# Designing a minibinder against a Flavobacterium BRCT domain-containing protein

The starting design is a three-helix minibinder of 69 residues that rests mainly on its first helix against a BRCT domain-containing protein from Flavobacterium. All structures and binding effects here are computed, not measured in a laboratory.

Target sequence: MKLSNKLLSILKSKTELSEQELNNLTEKQGWEIIYSLKPKTEPKIEICFTGFSPTEKNTLIKVAEENNFHIAKSITNNLNFLCCGENAGPAKMKKAEEQNVILLNAEEFQNLIETGEIPQ

Starting binder sequence: SRRQSALKILRWHKFAVSMMVGKGRLDPKVGEELLRRVEREAKTGDAEEVVRAFVERIRRGIREAAASQ

Computed backbone of the complex, before any changes:
Amino acid sequence: MKLSNKLLSILKSKTELSEQELNNLTEKQGWEIIYSLKPKTEPKIEICFTGFSPTEKNTLIKVAEENNFHIAKSITNNLNFLCCGENAGPAKMKKAEEQNVILLNAEEFQNLIETGEIPQ
Amino acid sequence: SRRQSALKILRWHKFAVSMMVGKGRLDPKVGEELLRRVEREAKTGDAEEVVRAFVERIRRGIREAAASQ
Repeated sequence: MKLSNKLLSILKSKTELSEQELNNLTEKQGWEIIYSLKPKTEPKIEICFTGFSPTEKNTLIKVAEENNFHIAKSITNNLNFLCCGENAGPAKMKKAEEQNVILLNAEEFQNLIETGEIPQ
Repeated sequence: SRRQSALKILRWHKFAVSMMVGKGRLDPKVGEELLRRVEREAKTGDAEEVVRAFVERIRRGIREAAASQ
């Protein structure tokens, strides 16, 4: 009946629903609306691609953008994943590890998208 | 640090639930329950334990959604 404060706040910021419409939502219905608006509700997961040919890199970037990743140009404290191709440099990989960035190859990236599971 | 690594993993898995729902691979009702449970468990448990439990529940939820087709 009454939405959680977290869900209500998100709905107010991301939708044009009236107070009456918000009051008539169940928790489930509210989350279904948020899932349909996903790109506007959370900071995007950041991924950087390195060591790929230009053609391969562009293909991977398109896949990442289709899944609402943010494409980072460099390794920052907010970077979640560094996806490494055959020519990835050891200095970048070391920097990523020092900043708790998760390393992937291209196959692992595709599996991450399909399953949601970080490789072990 | 271990805490920062666990928080990045947890943030990923919250994002992954939304991604799987959007792809039609996870029922929105199941996704809602997974996220709600993770929030409850995060208040009472170690971050690494919460991530491990969350990953297992996502995998199970995807399997169950596929089986009910």

On binder helix 1, Trp12 lies against the target's Ile45, Phe69, Phe81, Leu112 and Ile118, with Phe15 and Met19 of the same helix covering nearby hydrophobic surface. Binder Lys8 hydrogen-bonds to the target backbone, and Arg59, on helix 3, forms a salt bridge with target Glu117. Each variant is compared with the parent sequence, the best design up to that point.

1. What do Trp12→Glu and Glu39→Ser do? The predicted effect is positive, and both mutations enter the parent sequence. Glu12 gives up tryptophan's broad hydrophobic contact and its hydrogen bond to the target's Gly116 backbone, instead hydrogen-bonding to target Asn80 while still touching Phe81. The binder shifts, bringing its Met19 against target Leu112. Position 39, on helix 2, makes no lasting contact either way, so Glu12 is the likelier cause, though it is not tested alone.

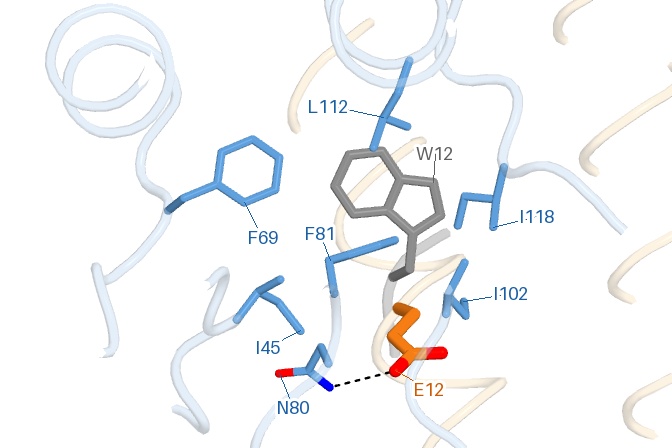
Trp12→Glu near target Asn80, Phe81 and Ile118, with the old side chain gray, the new one orange and target residues blue. These views use one predicted model apiece and draw its polar contacts as dashes; the discussion ignores those that don't recur across predictions.

2. How does the binder fare with His13→Trp and Ala16→Phe? The pair is predicted to weaken binding greatly. In the parent sequence, these helix 1 residues touch target Ile118 and Gly116, respectively, while the variant cannot be placed reliably. The larger rings may not fit so close to this target loop.

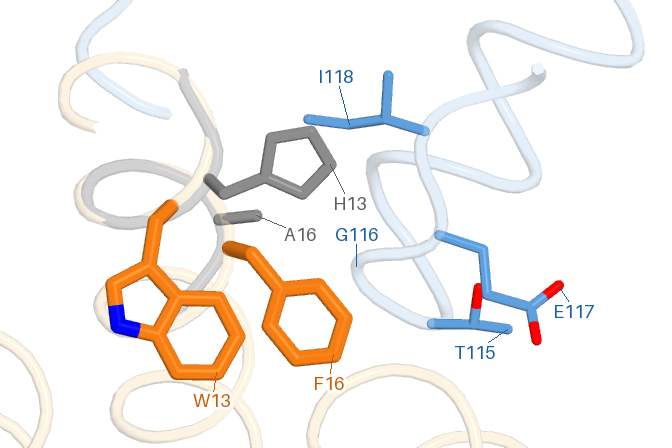
His13→Trp and Ala16→Phe overlaid on the parent's pose, near target Gly116 and Ile118.

3. What follows from Glu12→Tyr with Met19→Leu? This variant is computed to be unfavorable. Tyr12 recovers much of tryptophan's hydrophobic contact and its bond to the target's Gly116 backbone, but loses the hydrogen bond to Asn80. Leu19 no longer reaches target Leu112. Covering more hydrophobic surface at position 12 apparently does not make up for these losses.

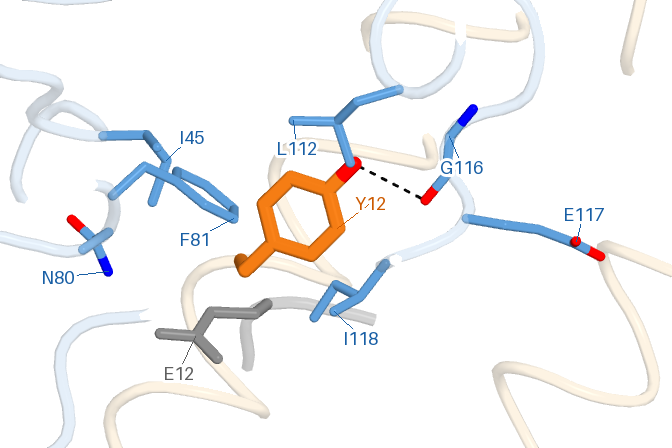
Glu12→Tyr among target Ile45, Asn80, Phe81 and Gly116.

4. And if Met19→Leu comes with Ser5→Leu? Predicted binding is essentially unchanged, so the parent sequence stays. Early in helix 1, Leu5 rests against target Asn100, to which serine was hydrogen-bonded. Leu19 keeps target Asn67 and Leu112 but loses Ile113. Unless the two effects cancel, leucine is tolerated at position 19, which points to Tyr12 as the liability in variant 3.

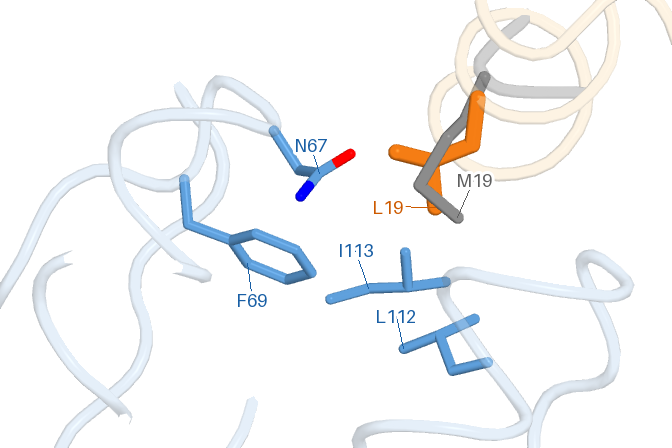
Met19→Leu beside target Asn67, Leu112 and Ile113.

5. What happens with Ala42→Leu on helix 2 and Ala65→Tyr on helix 3? They are predicted to strengthen binding greatly, and both are carried forward. Neither position touches the target consistently, before or after. Elsewhere, binder Arg59 trades a hydrogen bond to the target's Ile118 backbone for a salt bridge with Glu117. The contacts do not explain so large a gain, although better packing within the binder is one possibility.

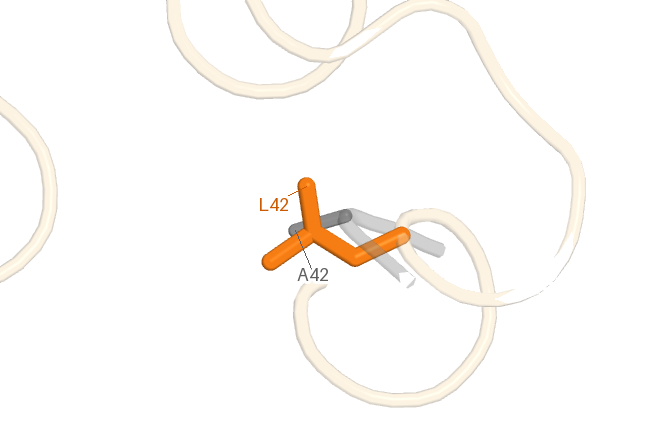
Ala42→Leu with the earlier binder overlaid on the variant's pose, and no target residue near enough to draw.

6. How do Val21→Tyr and Lys23→Trp affect the design? Their predicted effect is strongly negative. Late in helix 1, Val21 touches target Tyr35, while Lys23 hydrogen-bonds to target Asn67 and lies against Ile113. With both replaced, no dependable binding arrangement emerges. Crowding by the rings or loss of the lysine's bond could be responsible.

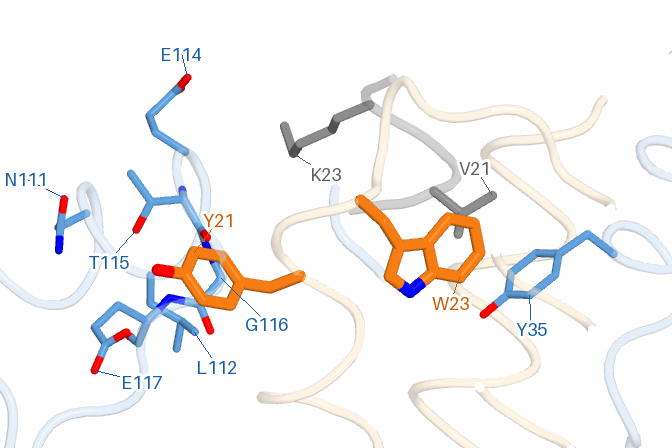
Val21→Tyr and Lys23→Trp overlaid on the parent's pose, with target Tyr35, Leu112 and Glu114.

7. What about Arg11→Trp with Glu12→Lys? The combination is computed to be highly unfavorable. It replaces the arginine resting on target Pro43 and reverses the charge beside target Asn80, and the binder's placement becomes uncertain. Unlike glutamate, a charged lysine side chain cannot accept a hydrogen bond, which may matter as much as the added bulk next door.

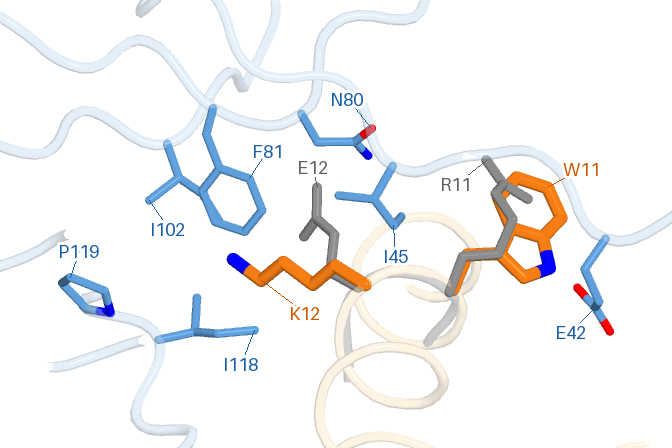
Arg11→Trp and Glu12→Lys overlaid on the parent's pose, near target Ile45, Asn80 and Phe81.

8. Where do Gly31→Tyr and Glu33→Asn, both on helix 2, leave the design? They are predicted to weaken binding. Gly31 only grazes target Tyr35, and the tyrosine replacing it finds no steady partner. Asn33 loses the salt bridge to target Lys6, a plausible cost of removing the negative charge.

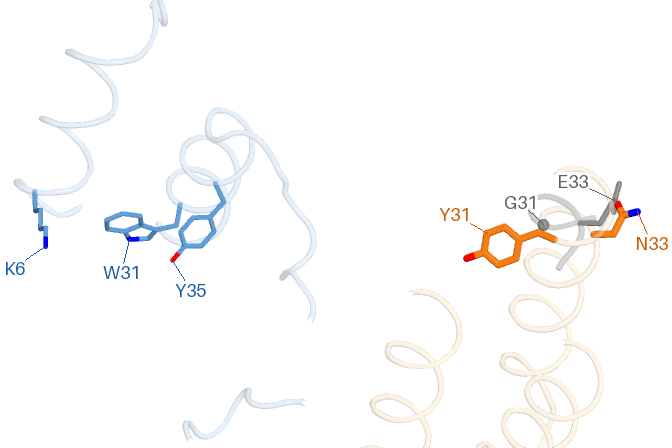
Gly31→Tyr and Glu33→Asn with target Lys6, Trp31 and Tyr35.

9. What comes of Glu12→Met and His13→Leu? The predicted effect is sharply negative. The original residues hydrogen-bond to target Asn80 and touch Ile118, respectively, whereas the variant's position is too uncertain to assign contacts. This stretch of helix 1 may need some polarity, but the two mutations cannot be separated.

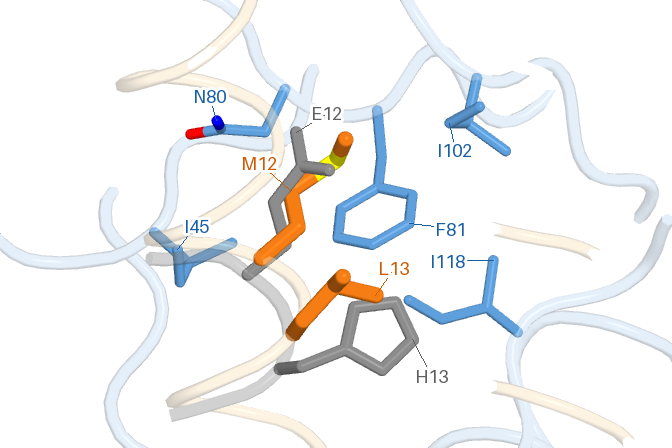
Glu12→Met and His13→Leu near target Asn80, Phe81 and Ile118.

10. How does Ala16→Lys with Arg59→Thr compare? It is predicted to weaken binding substantially. Where alanine only brushes the target, Lys16 hydrogen-bonds to the target's Gly116 backbone. However, the short, neutral Thr59 loses the salt bridge to target Glu117, and binder Glu12 and Met20 slip off target Phe81 and Glu114. The new bond seems insufficient compensation.

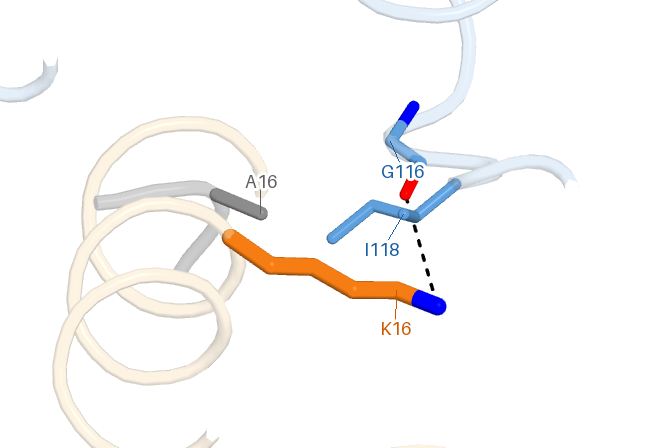
Ala16→Lys beside target Gly116 and Ile118.

11. What is the effect of Glu12→Arg and Lys23→Arg? Together they are computed to be very unfavorable. The parent sequence's side chains hydrogen-bond to target Asn80 and Asn67, and the variant gives no trustworthy model of the complex. Charge reversal at position 12 is the more drastic change, though the larger tip of Arg23 may also contribute.

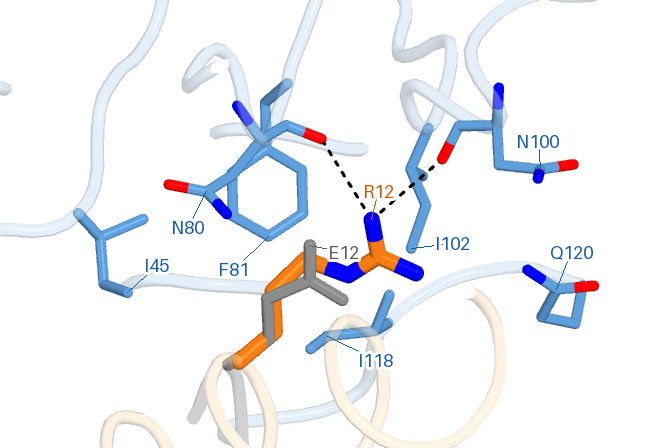
Glu12→Arg near target Asn80, Phe81 and Ile102.

12. What do Phe15→Gln and Lys29→Met bring? A large negative effect is predicted. Phe15 covers target Ile45, Asn68 and Phe69, whereas Gln15 touches target Glu42 in a different binding arrangement. On helix 2, Met29 loses lysine's contact with target Trp31. The phenylalanine ring probably helps seat helix 1 on a patch that suits a polar amide poorly.

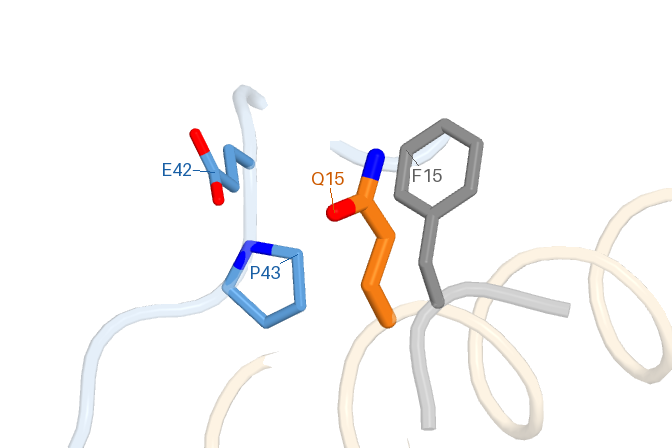
Phe15→Gln near target Glu42 and Pro43, with the earlier binder overlaid on the variant's pose.

13. How do Arg11→Met and Glu32→Tyr turn out? They are predicted to weaken binding considerably. Met11 keeps target Pro43 and adds Ile45. On helix 2, Tyr32 leaves target Trp31 and Ile34 to hydrogen-bond with the target's own Glu32. Binder Glu12, Met20 and Lys23 also lose packing, suggesting that the pair disturbs the fit along helix 1.

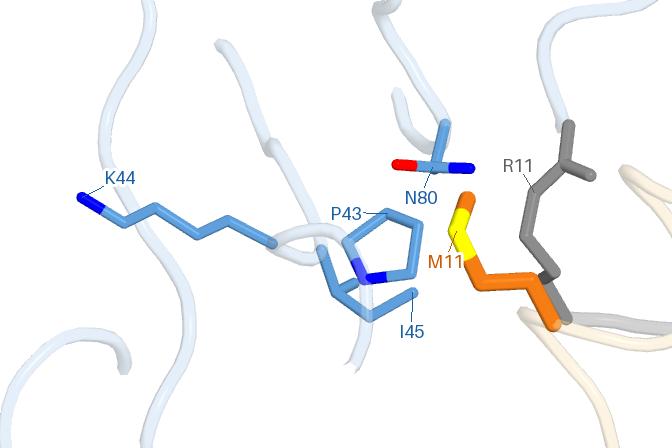
Arg11→Met beside target Pro43, Lys44 and Ile45.

14. What if Ser5→Leu is paired with Ile9→Arg? The result is computed to be favorable, and both join the parent sequence. Leu5 settles against target Asn100, which serine now only skims. Ile9 has no steady partner, but the longer Arg9 hydrogen-bonds to the target's Asn100 backbone and lies along Ile102. Since Leu5 also appears in the neutral variant 4, arginine may contribute more, though the backgrounds differ.

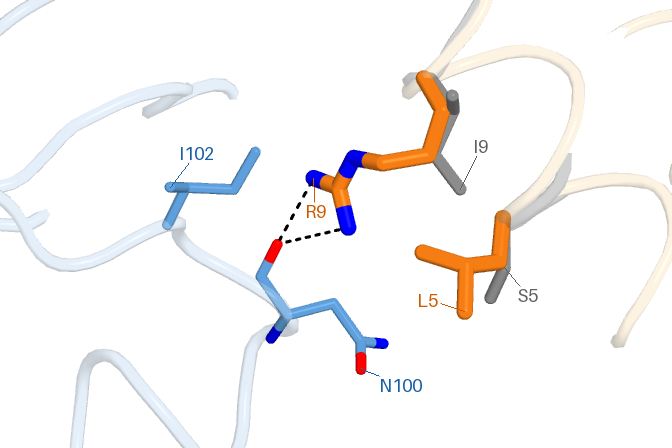
Ser5→Leu and Ile9→Arg beside target Asn100 and Ile102.

15. How does the design respond to Lys23→Leu and Arg36→Gly? The predicted effect is strongly negative. Leucine's side chain cannot hydrogen-bond to target Asn67, and it meets Asn68 and Phe69 instead as the binder sits differently. Gly36 loses only a glancing contact with target Ile10, but glycine could also destabilize helix 2.

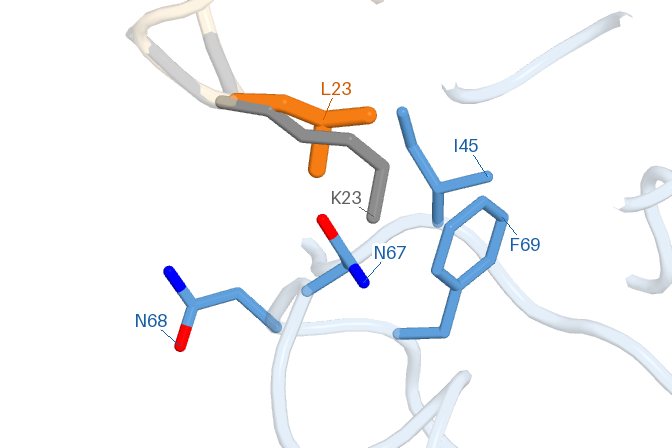
Lys23→Leu near target Asn67, Asn68 and Phe69, with the earlier binder overlaid on the variant's pose.

16. What results from Glu12→Met with Glu32→Tyr? This pairing is computed to be unfavorable. Met12 touches target Asn80, Phe81 and Ile102 without glutamate's hydrogen bond. Tyr32 keeps target Trp31 and Ile34 and adds Ile10 and a backbone hydrogen bond to Tyr35, but forfeits a salt bridge with Lys38. Binder Lys8 and Arg9 also release the target's Asn100 backbone, so polar losses may outweigh the added packing.

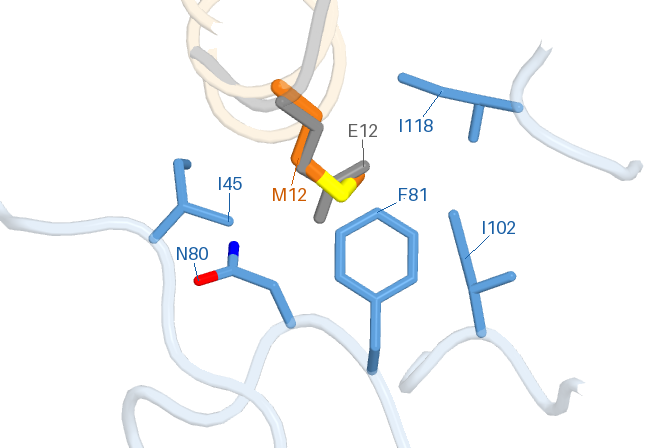
Glu12→Met among target Asn80, Phe81 and Ile102.

17. What do Glu12→Tyr and Phe15→Met change? They are predicted to weaken binding. Met15 keeps phenylalanine's partners, while Tyr12 again exchanges target Asn80 for the hydrophobic patch and the Gly116 backbone. Binder Lys8 loses its bonds to the backbone of target Gln99 and Asn100. The resemblance to variant 3 implicates tyrosine, without clearing methionine.

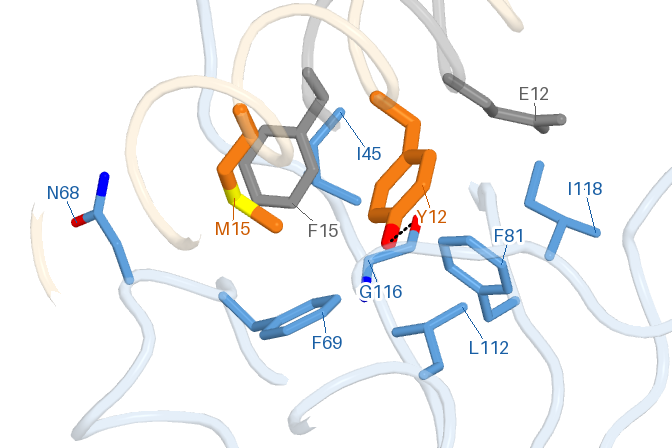
Glu12→Tyr and Phe15→Met with target Ile45, Phe69, Phe81 and Gly116.

The best design overall is variant 14, which carries Ser5→Leu, Ile9→Arg, Trp12→Glu, Glu39→Ser, Ala42→Leu and Ala65→Tyr. Its predicted binding is far better than the starting design's, and its interface is modelled with confidence.

Final binder sequence: SRRQLALKRLREHKFAVSMMVGKGRLDPKVGEELLRRVSRELKTGDAEEVVRAFVERIRRGIREYAASQ

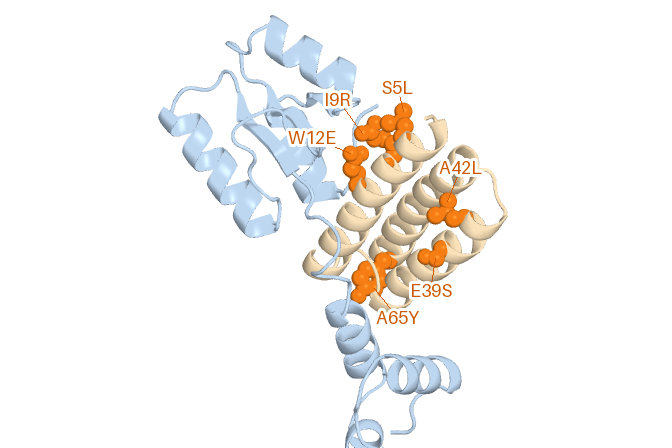
The final complex, with the target pale blue, the binder pale orange and side chains that differ from the start as orange spheres.

The predictions favor a first helix that combines hydrophobic packing with well-placed polar groups. Binder Phe15 covers target Ile45 and Phe69, and Met19 meets target Leu112 and Ile113. Long, basic side chains at binder positions 8 and 9 reach the target backbone around Asn100, while Glu12 and Lys23 hydrogen-bond to target Asn80 and Asn67. On the other helices, Glu32, Glu33 and Arg59 complement target Lys38, Lys6 and Glu117, respectively. Binder Leu42 and Tyr65 are favored as a pair despite making no steady target contact.

Because the mutations come in pairs, rules for single positions remain inferences. With that caution, the predictions argue against aromatic, hydrophobic or basic replacements for binder Glu12, a polar residue at 15, added bulk at 13, 16, 21 and 23, and mutations that remove the salt bridges.